Q: The target is the disulfide bond formation protein DsbA from Streptomyces: MSDSSTAGPVVLDVWCELQCADCHTALADLRALRARYGDRLDVRLRHFPLDKHRHSFAAAQAAEEAVEQGQGWAYAEAVLARHAELADRGEPLLLEVARRLGLDDEEFDTALIDGRHTLIVDADQAEGKAIGVTGTPTYVIGGERLDGGKSQDGLRERVEEIADRLLAEV

The starting binder is a nanobody, numbered sequentially: EVQLVESGGGVVQPGGSLRLSCVASRIISEYDSFAWYRQTPGNQRDWLATIYSDDDTDYADSVKGRFTVSRDNAKNTVYLQMNSLRPEDTALYYCRDVDGKYWGQGTLVTVSS

Predicted complex (target, then binder):
């Protein structure tokens, strides 16, 4: 018997990295989706650091530390709003954003030094590659992969169509 | 997590106006986004309007043109101005941080002749 319902919310995975200008552009849609669906849609930031972006791996680790401290989206959005500055400043920016959000920036610094989130970031990247992610942002919902790296026109609407269909099947 | 307290509800005639307020438990920052919702008994909460960190806004079709969301970061407050109210707008109204999990008790709006 196929599993025609889920015990939890509909999941939207967004493969992203924090130096990416296109991921910054996507934030408006992602915020709208989180607001509209509330607890019924779980929008997850999945890490996909890019070799061409020198600080993307460190930023992914920082974002995981922010998740541990309960402000993952606020942190990711704040870093993305300053993605060009991240490219120049690196870790000092990551710590500054943590401090401005009232997070424990000493724990942030420790987490980046000891690499405690390396395995999570590596696992996300490996899973992304295995399902065909080649750039950021890439959306996965209901088994459908949507490439947001070239154009984001209509992507929120397509995500809403899929989410609404899955929620109606409950 | 940000906790918000709703107020400003009451009884109003059809065609009337109300302004709801939502006061945050901590200082509202440039990174916070907030949304308004409403709920009638036996139904899920309906999303109405969002104000984003950059002050951009978004509205459900059912309230677009009648409701306006705004914020005053200096007062830690988010507002919902409701105009041209209809009996169908009768509900318990909630405000929440877009990324939060906390729901307050809400503020009741009753539109009746």
């Amino acid at each position: 018997m196929s599993d025609s319902s889920t015990a939890g919310p509909v999941v939207l995975d967004v493969w992203c990295e924090l130096q990416c200008a296109d991921c910054h552009t996507a934030l408006a849609d992602l915020r709208a989706l989180r607001a509209r669906y509330g607890d019924r849609l779980d929008v997850r930031l999945r890490h996909f650091p890019l070799d061409k972006h020198r600080h993307s791996f460190a930023a992914a680790q920082a974002a995981e530390e922010a998740v541990e401290q309960g402000q993952g989206w606020a942190y990711a959005e704040a870093v993305l709003a300053r993605h060009a500055e991240l490219a120049d400043r690196g870790e000092p920016l990551l710590l500054e954003v943590a401090r401005r959000l009232g997070l424990d920036d000493e724990e942030f610094d420790t987490a980046l030094i000891d690499g405690r989130h390396t395995l999570i970031v590596d696992a996300d990247q490996a899973e992304g590659k295995a399902i065909g992610v080649t750039g950021t942002p890439t959306y996965v919902i209901g088994g459908e992969r949507l490439d947001g790296g070239k154009s984001q026109d209509g992507l929120r609407e397509r995500v809403e169509e899929i989410a609404d269909r899955l929620l109606a099947e409950v | 997590e940000v906790q918000l307290v709703e107020s400003g509800g009451g009884v109003v005639q059809p065609g009337g106006s109300l302004r709801l307020s939502c006061v945050a438990s901590r200082i509202i920052s440039e990174y916070d986004s907030f949304a308004w919702y409403r709920q009638t008994p036996g139904n899920q909460r309906d999303w109405l309007a969002t104000i984003y960190s950059d002050d951009d806004t978004d509205y459900a079709d059912s309230v677009k043109g009648r409701f306006t969301v705004s914020r005053d970061n200096a007062k830690n407050t988010v507002y919902l101005q409701m105009n041209s109210l209809r009996p169908e707008d009768t509900a318990l109204y909630y405000c929440r941080d877009v990324d939060g999990k906390y729901w307050g008790q809400g503020t009741l709006v009753t539109v009746s002749s």

A: All structures and effects on binding here are a model's predictions, not measurements.

Q: The binder's Y31, in CDR1, rests against target A78 and L101. Its Y52, in CDR2, lies against target R31 and A32 and hydrogen-bonds to the A32 backbone. After Y31→L and Y52→D, is it predicted to attach better?

A: No, less well. The model cannot place this variant reliably. Losing both aromatic rings may remove too much contact surface, but the substitutions cannot be judged separately.

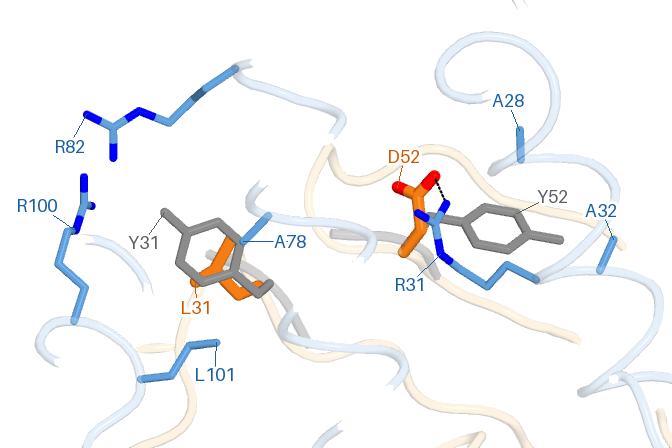
Y31→L and Y52→D near target R31, A32, A78 and L101, with old side chains gray, new ones orange and target residues blue. Dashes in these pictures mark polar contacts in a single prediction; the discussion ignores those that don't recur across predictions.

Q: Binder S33, in CDR1, grazes target R31, while V98, in CDR3, sits against target R34 and A35. Do S33→T and V98→S give a predicted gain in affinity?

A: No, they reduce it, and no dependable pose emerges. Serine may suit the target's nonpolar A35 less well than valine does, though the threonine could also contribute.

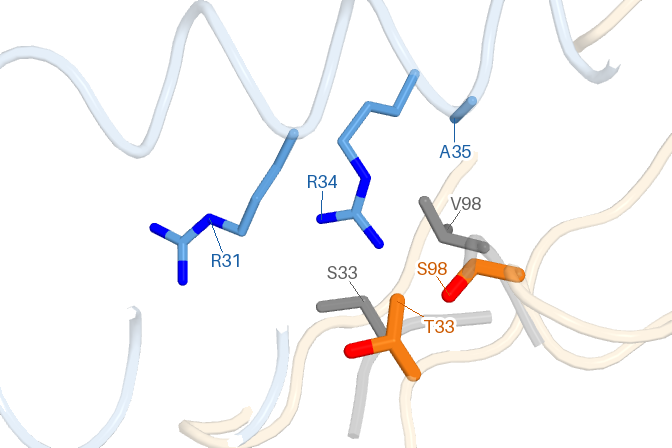
S33→T and V98→S beside target R31, R34 and A35.

Q: Binder S53, in CDR2, only brushes target R31. What does S53→W do to complex formation?

A: Complex formation is predicted to be disfavored. The variant's placement is uncertain, but tryptophan may be too bulky for this part of the loop.

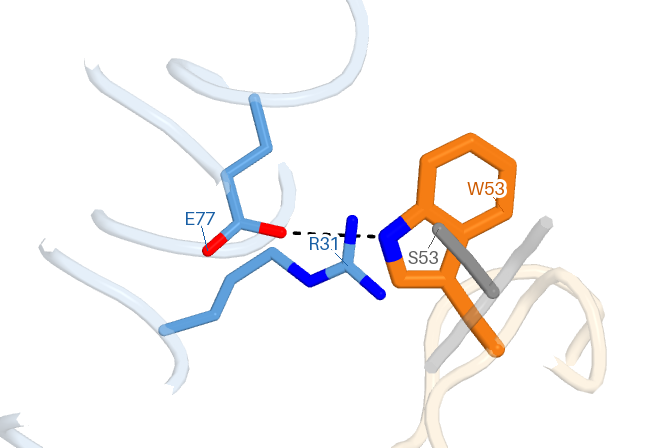
S53→W with target R31 and E77.

Q: Binder D99, in CDR3, forms a salt bridge with target R34 and leans on target W73. Is predicted binding worse or better with D99→E?

A: Worse, with no trustworthy pose. Glutamate keeps the charge but is one carbon longer, so the exact position of the carboxylate probably matters.

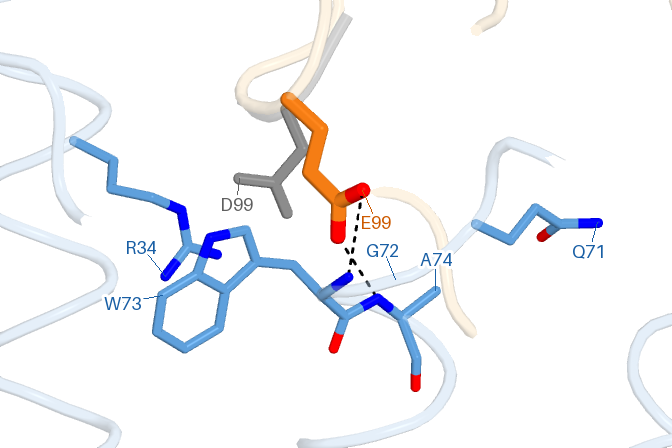
D99→E with target R34 and Q71 through A74.

Q: Binder Y31 still lies against target A78 and L101. Does the Y31→M variant show enhanced predicted affinity?

A: No, diminished, and the model settles on no clear arrangement. With only this residue changed, the result suggests that a flexible hydrophobic chain cannot replace tyrosine's broad ring.

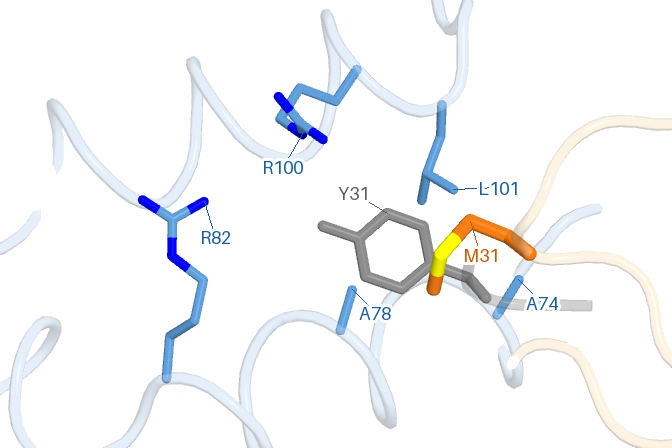
Y31→M near target A78, R100 and L101.

Q: Binder S53 makes only glancing contact with target R31. How is the S53→G variant predicted to fare?

A: It fares better and becomes the working design. Glycine makes no lasting contact with the target, so contacts do not explain the gain. Extra room or backbone freedom may help CDR2, which would also fit the result with tryptophan.

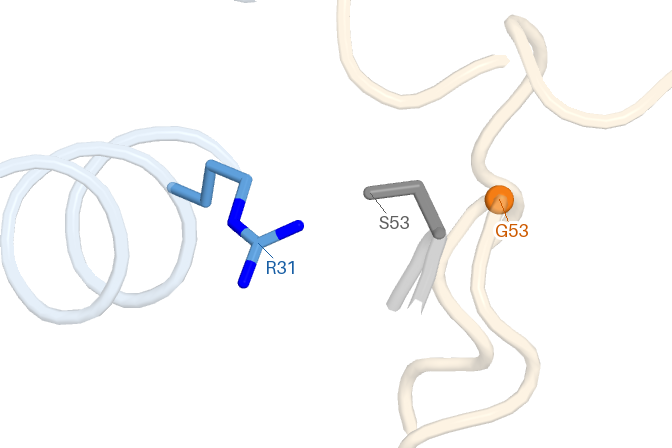
S53→G beside target R31.

Q: Binder T57, in CDR2, has no stable target contact, and K101, in CDR3, just reaches target D39. With T57→A and K101→A, is attachment expected to improve?

A: No, it is predicted to be far weaker, with no reliable pose. The sparse contacts do not account for so large a drop. The lysine's attraction to target D39, or either residue's support of its loop, might be involved.

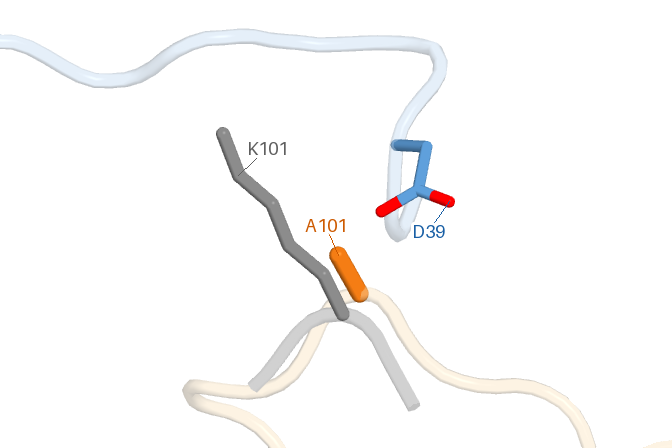
K101→A near target D39, with the variant laid onto the earlier design's pose.

Q: In the working design, binder Y52 rests on target R31, and binder K101 skims target D39. Do Y52→F and K101→G raise the modelled affinity?

A: No, they reduce it greatly, and the binding position becomes uncertain. The variant loses a hydroxyl and a positive charge. Both steep drops so far involve removing binder K101, which casts suspicion on that change without isolating it.

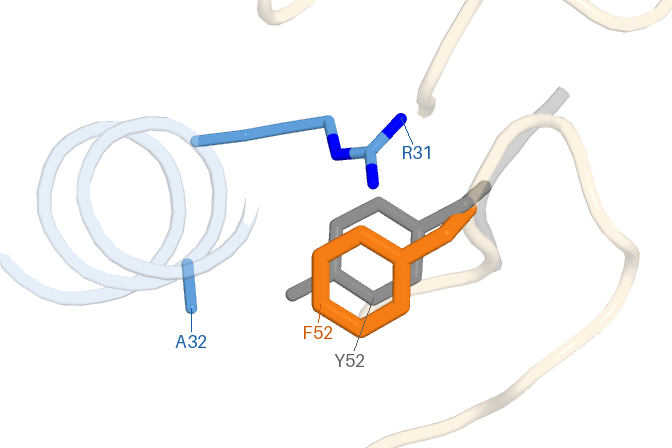
Y52→F beside target R31 and A32.

Q: Binder D99 retains its salt bridge to target R34 and its contact with target W73. What is the outcome of D99→A for complex formation?

A: It is predicted to be strongly disfavored, and the model finds no convincing pose. Alanine removes the carboxylate and glutamate displaces it, so both results point to a need for a short acidic side chain.

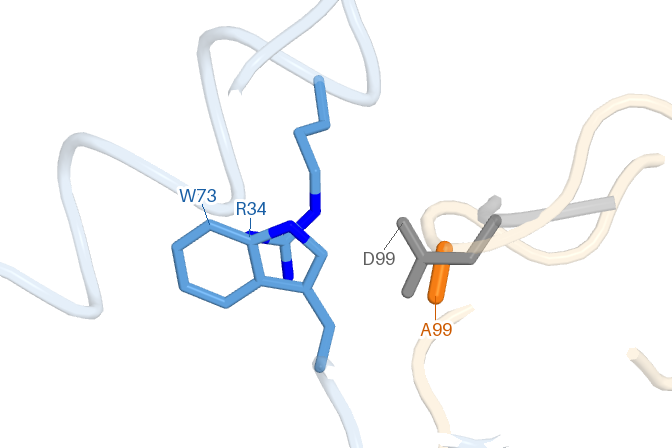
D99→A with target R34 and W73.

Q: Binder D32, in CDR1, makes no consistent target contact, and binder Y52 lies along target R31. Is computed binding worse or better with D32→I and Y52→Q?

A: Better, and both enter the working design. The isoleucine meets target L101. The glutamine stays against target R31 and hydrogen-bonds to it and to target E77, while binder D56 gains a salt bridge to target R31. An amide both donates and accepts hydrogen bonds, which suits these oppositely charged partners. The added hydrophobic contact may help too, so the credit belongs to the pair.

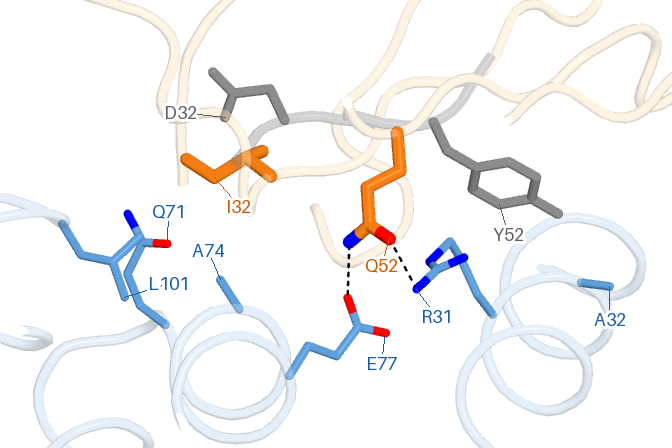
D32→I and Y52→Q with target R31, E77 and L101.

Q: Binder T50, in CDR2, presses against target A35. Does the T50→Q variant have enhanced predicted affinity over the working design?

A: No, it is sharply diminished, and no credible pose remains. The longer polar side chain probably fits poorly where the target's helix comes so close.

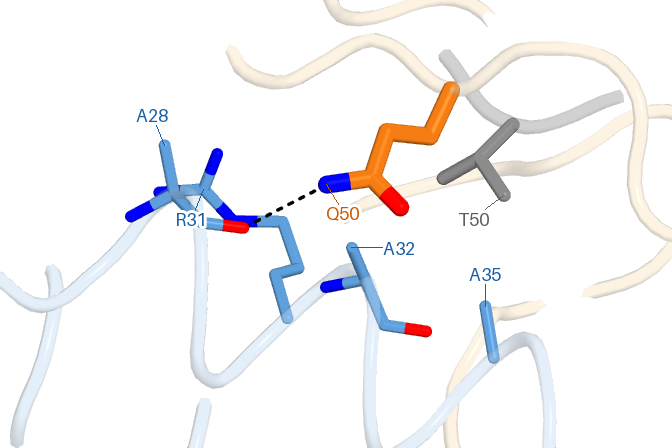
T50→Q near target R31, A32 and A35.

Q: Binder I32 touches target L101, and binder Q52 lies against target R31, hydrogen-bonding to it and to target E77. How does a variant with I32→S and Q52→F fare in the predictions?

A: It fares worse. Serine makes no persistent target contact. Phenylalanine still rests on target R31 but cannot form the hydrogen bonds, and binder D56 loses its salt bridge to that arginine. The hydrophobic contact and polar network vanish together, so either loss could be responsible.

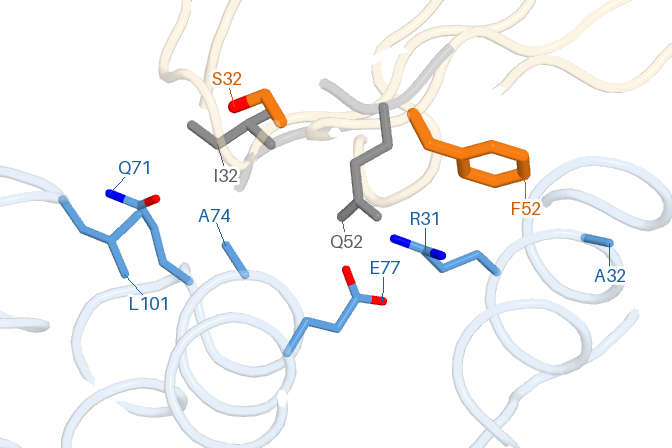
I32→S and Q52→F with target R31, E77 and L101.

Q: In CDR3, binder R96 now lightly touches target G38 and D39, while binder D99 pairs with target R34 and contacts target W73. After R96→F and D99→K, is the binder predicted to attach better?

A: No, far less well, and it cannot be placed with confidence. Lysine puts a positive charge near the target's positive R34, a likely source of repulsion. Removing the binder's arginine near target D39 may add to the loss.

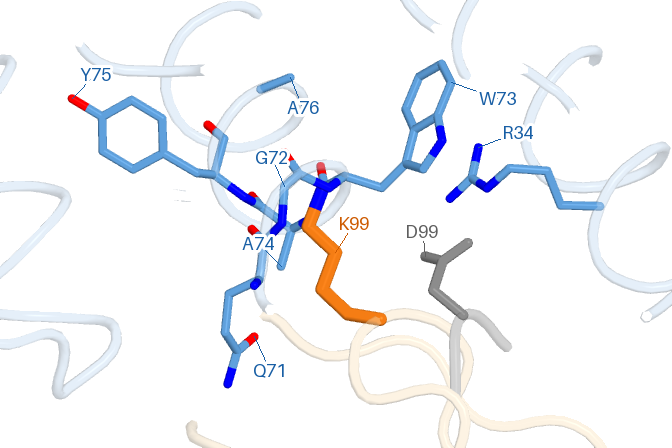
D99→K near target R34 and W73, with the variant laid onto the earlier design's pose.

Q: Binder T50 sits against target A35, and binder V98 against target R34 and A35. Do T50→S and V98→L bring a predicted affinity gain?

A: Yes, a large one, and both join the working design. Serine only grazes target A35, while leucine lies against it. Elsewhere, binder I32 gains contact with target Q71, binder Q44 meets target R40, and binder D58 forms a salt bridge with target R36. Binder D99 loses its salt bridge to target R34. Trimming one side chain while enlarging the other may let the binder seat differently, but neither change is tested alone.

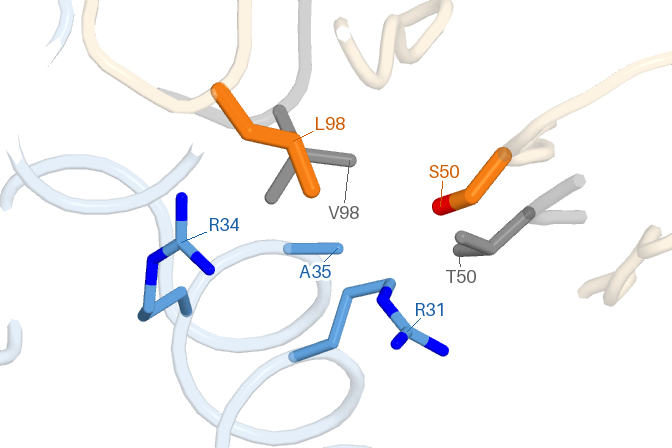
T50→S and V98→L with target R31, R34 and A35.

Q: Binder D99 now nestles against target Q71 and W73 and hydrogen-bonds to the backbone of target G72, W73 and A74. What does D99→N do to complex formation?

A: It is predicted to be heavily disfavored. Asparagine gives up those backbone bonds, instead hydrogen-bonding to target R34 and E77 and lying against target R34 and W73. Binder Y31 gains contacts with target R82 and V97, and binder L98 with target R31. However, binder I32 leaves target Q71, binder Y37 loses its hydrogen bond to the target's A35 backbone, and binder W47 leaves target R36.

Target G72 to A74 begin a helix, where exposed backbone NH groups favor a negative charge. Aspartate probably caps this helix end better than its neutral lookalike, an explanation that also fits the glutamate, alanine and lysine results.

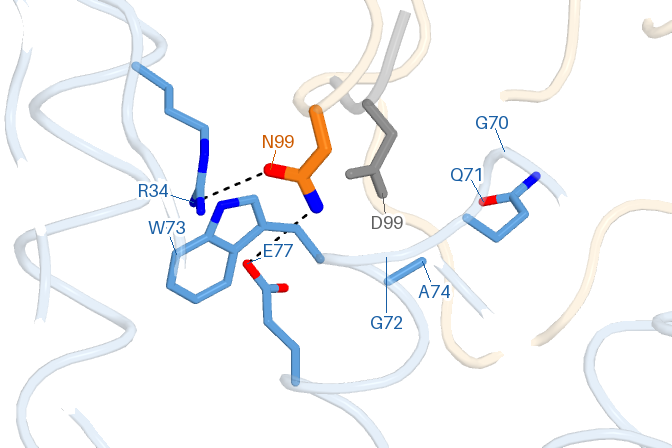
D99→N with target R34, Q71 through A74, and E77.

Q: In CDR1, binder R26 brushes target Q71, G102 and L103, and binder I32 sits against target Q71 and L101. Is predicted binding worse or better with R26→V and I32→K?

A: Worse. Valine holds no regular target contact, and lysine only skirts target G70, Q71 and A74, missing L101. Binder D58 loses its salt bridge to target R36, and binder D97 its hydrogen bond to target Q71. A charged side chain probably suits target L101 poorly, though the valine's share is unknown.

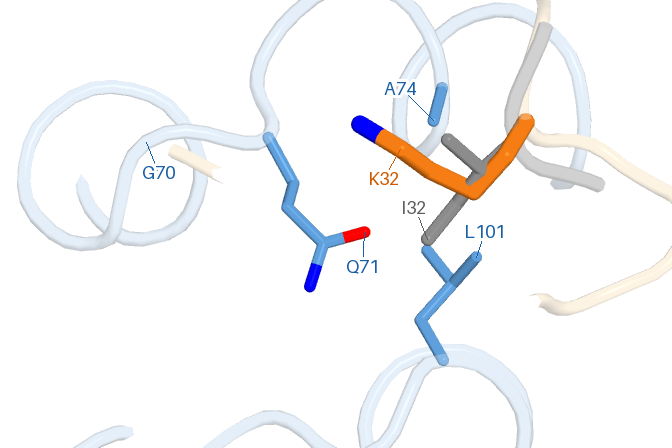
I32→K with target G70, Q71, A74 and L101.

Q: Which design is best overall?

A: The one carrying D32→I, T50→S, Y52→Q, S53→G and V98→L. It is predicted to bind far better than the start, with a confidently modelled interface: EVQLVESGGGVVQPGGSLRLSCVASRIISEYISFAWYRQTPGNQRDWLASIQGDDDTDYADSVKGRFTVSRDNAKNTVYLQMNSLRPEDTALYYCRDLDGKYWGQGTLVTVSS

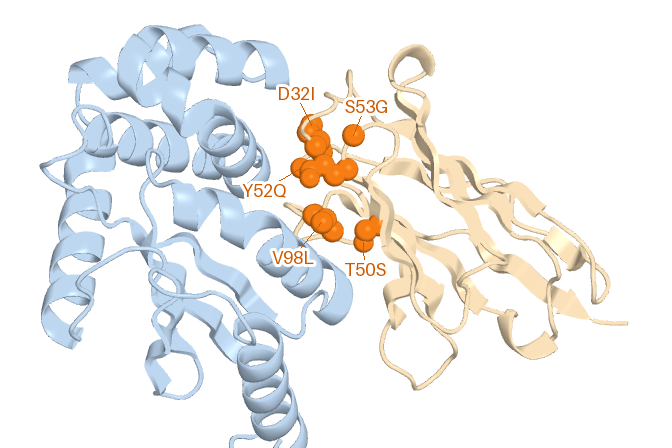
The whole final complex, with the target pale blue, the binder pale orange and side chains that differ from the start as orange spheres.

Q: What does this target want from a binder?

A: The predictions favor aspartate at binder position 99, facing the helix that begins at target G72. They also favor tyrosine at binder 31, against target A78 and L101, with a hydrophobic neighbor such as I32. Around target A35, they favor leucine at binder 98 paired with a small residue at 50, backed by framework Y37 and W47. Glutamine at binder 52 links target R31 and E77, and glycine is preferred at 53. Complementary charges complete the modelled interface: binder D56 with target R31, binder D58 with target R36, and binder R96 with target D39.

The predictions argue against bulk at binder 50 or 53, replacing binder Y31, and lengthening or neutralizing binder D99. With less certainty, because these changes come in pairs, they also discourage polar side chains at binder 32 or 98, phenylalanine at 52, and removing binder K101.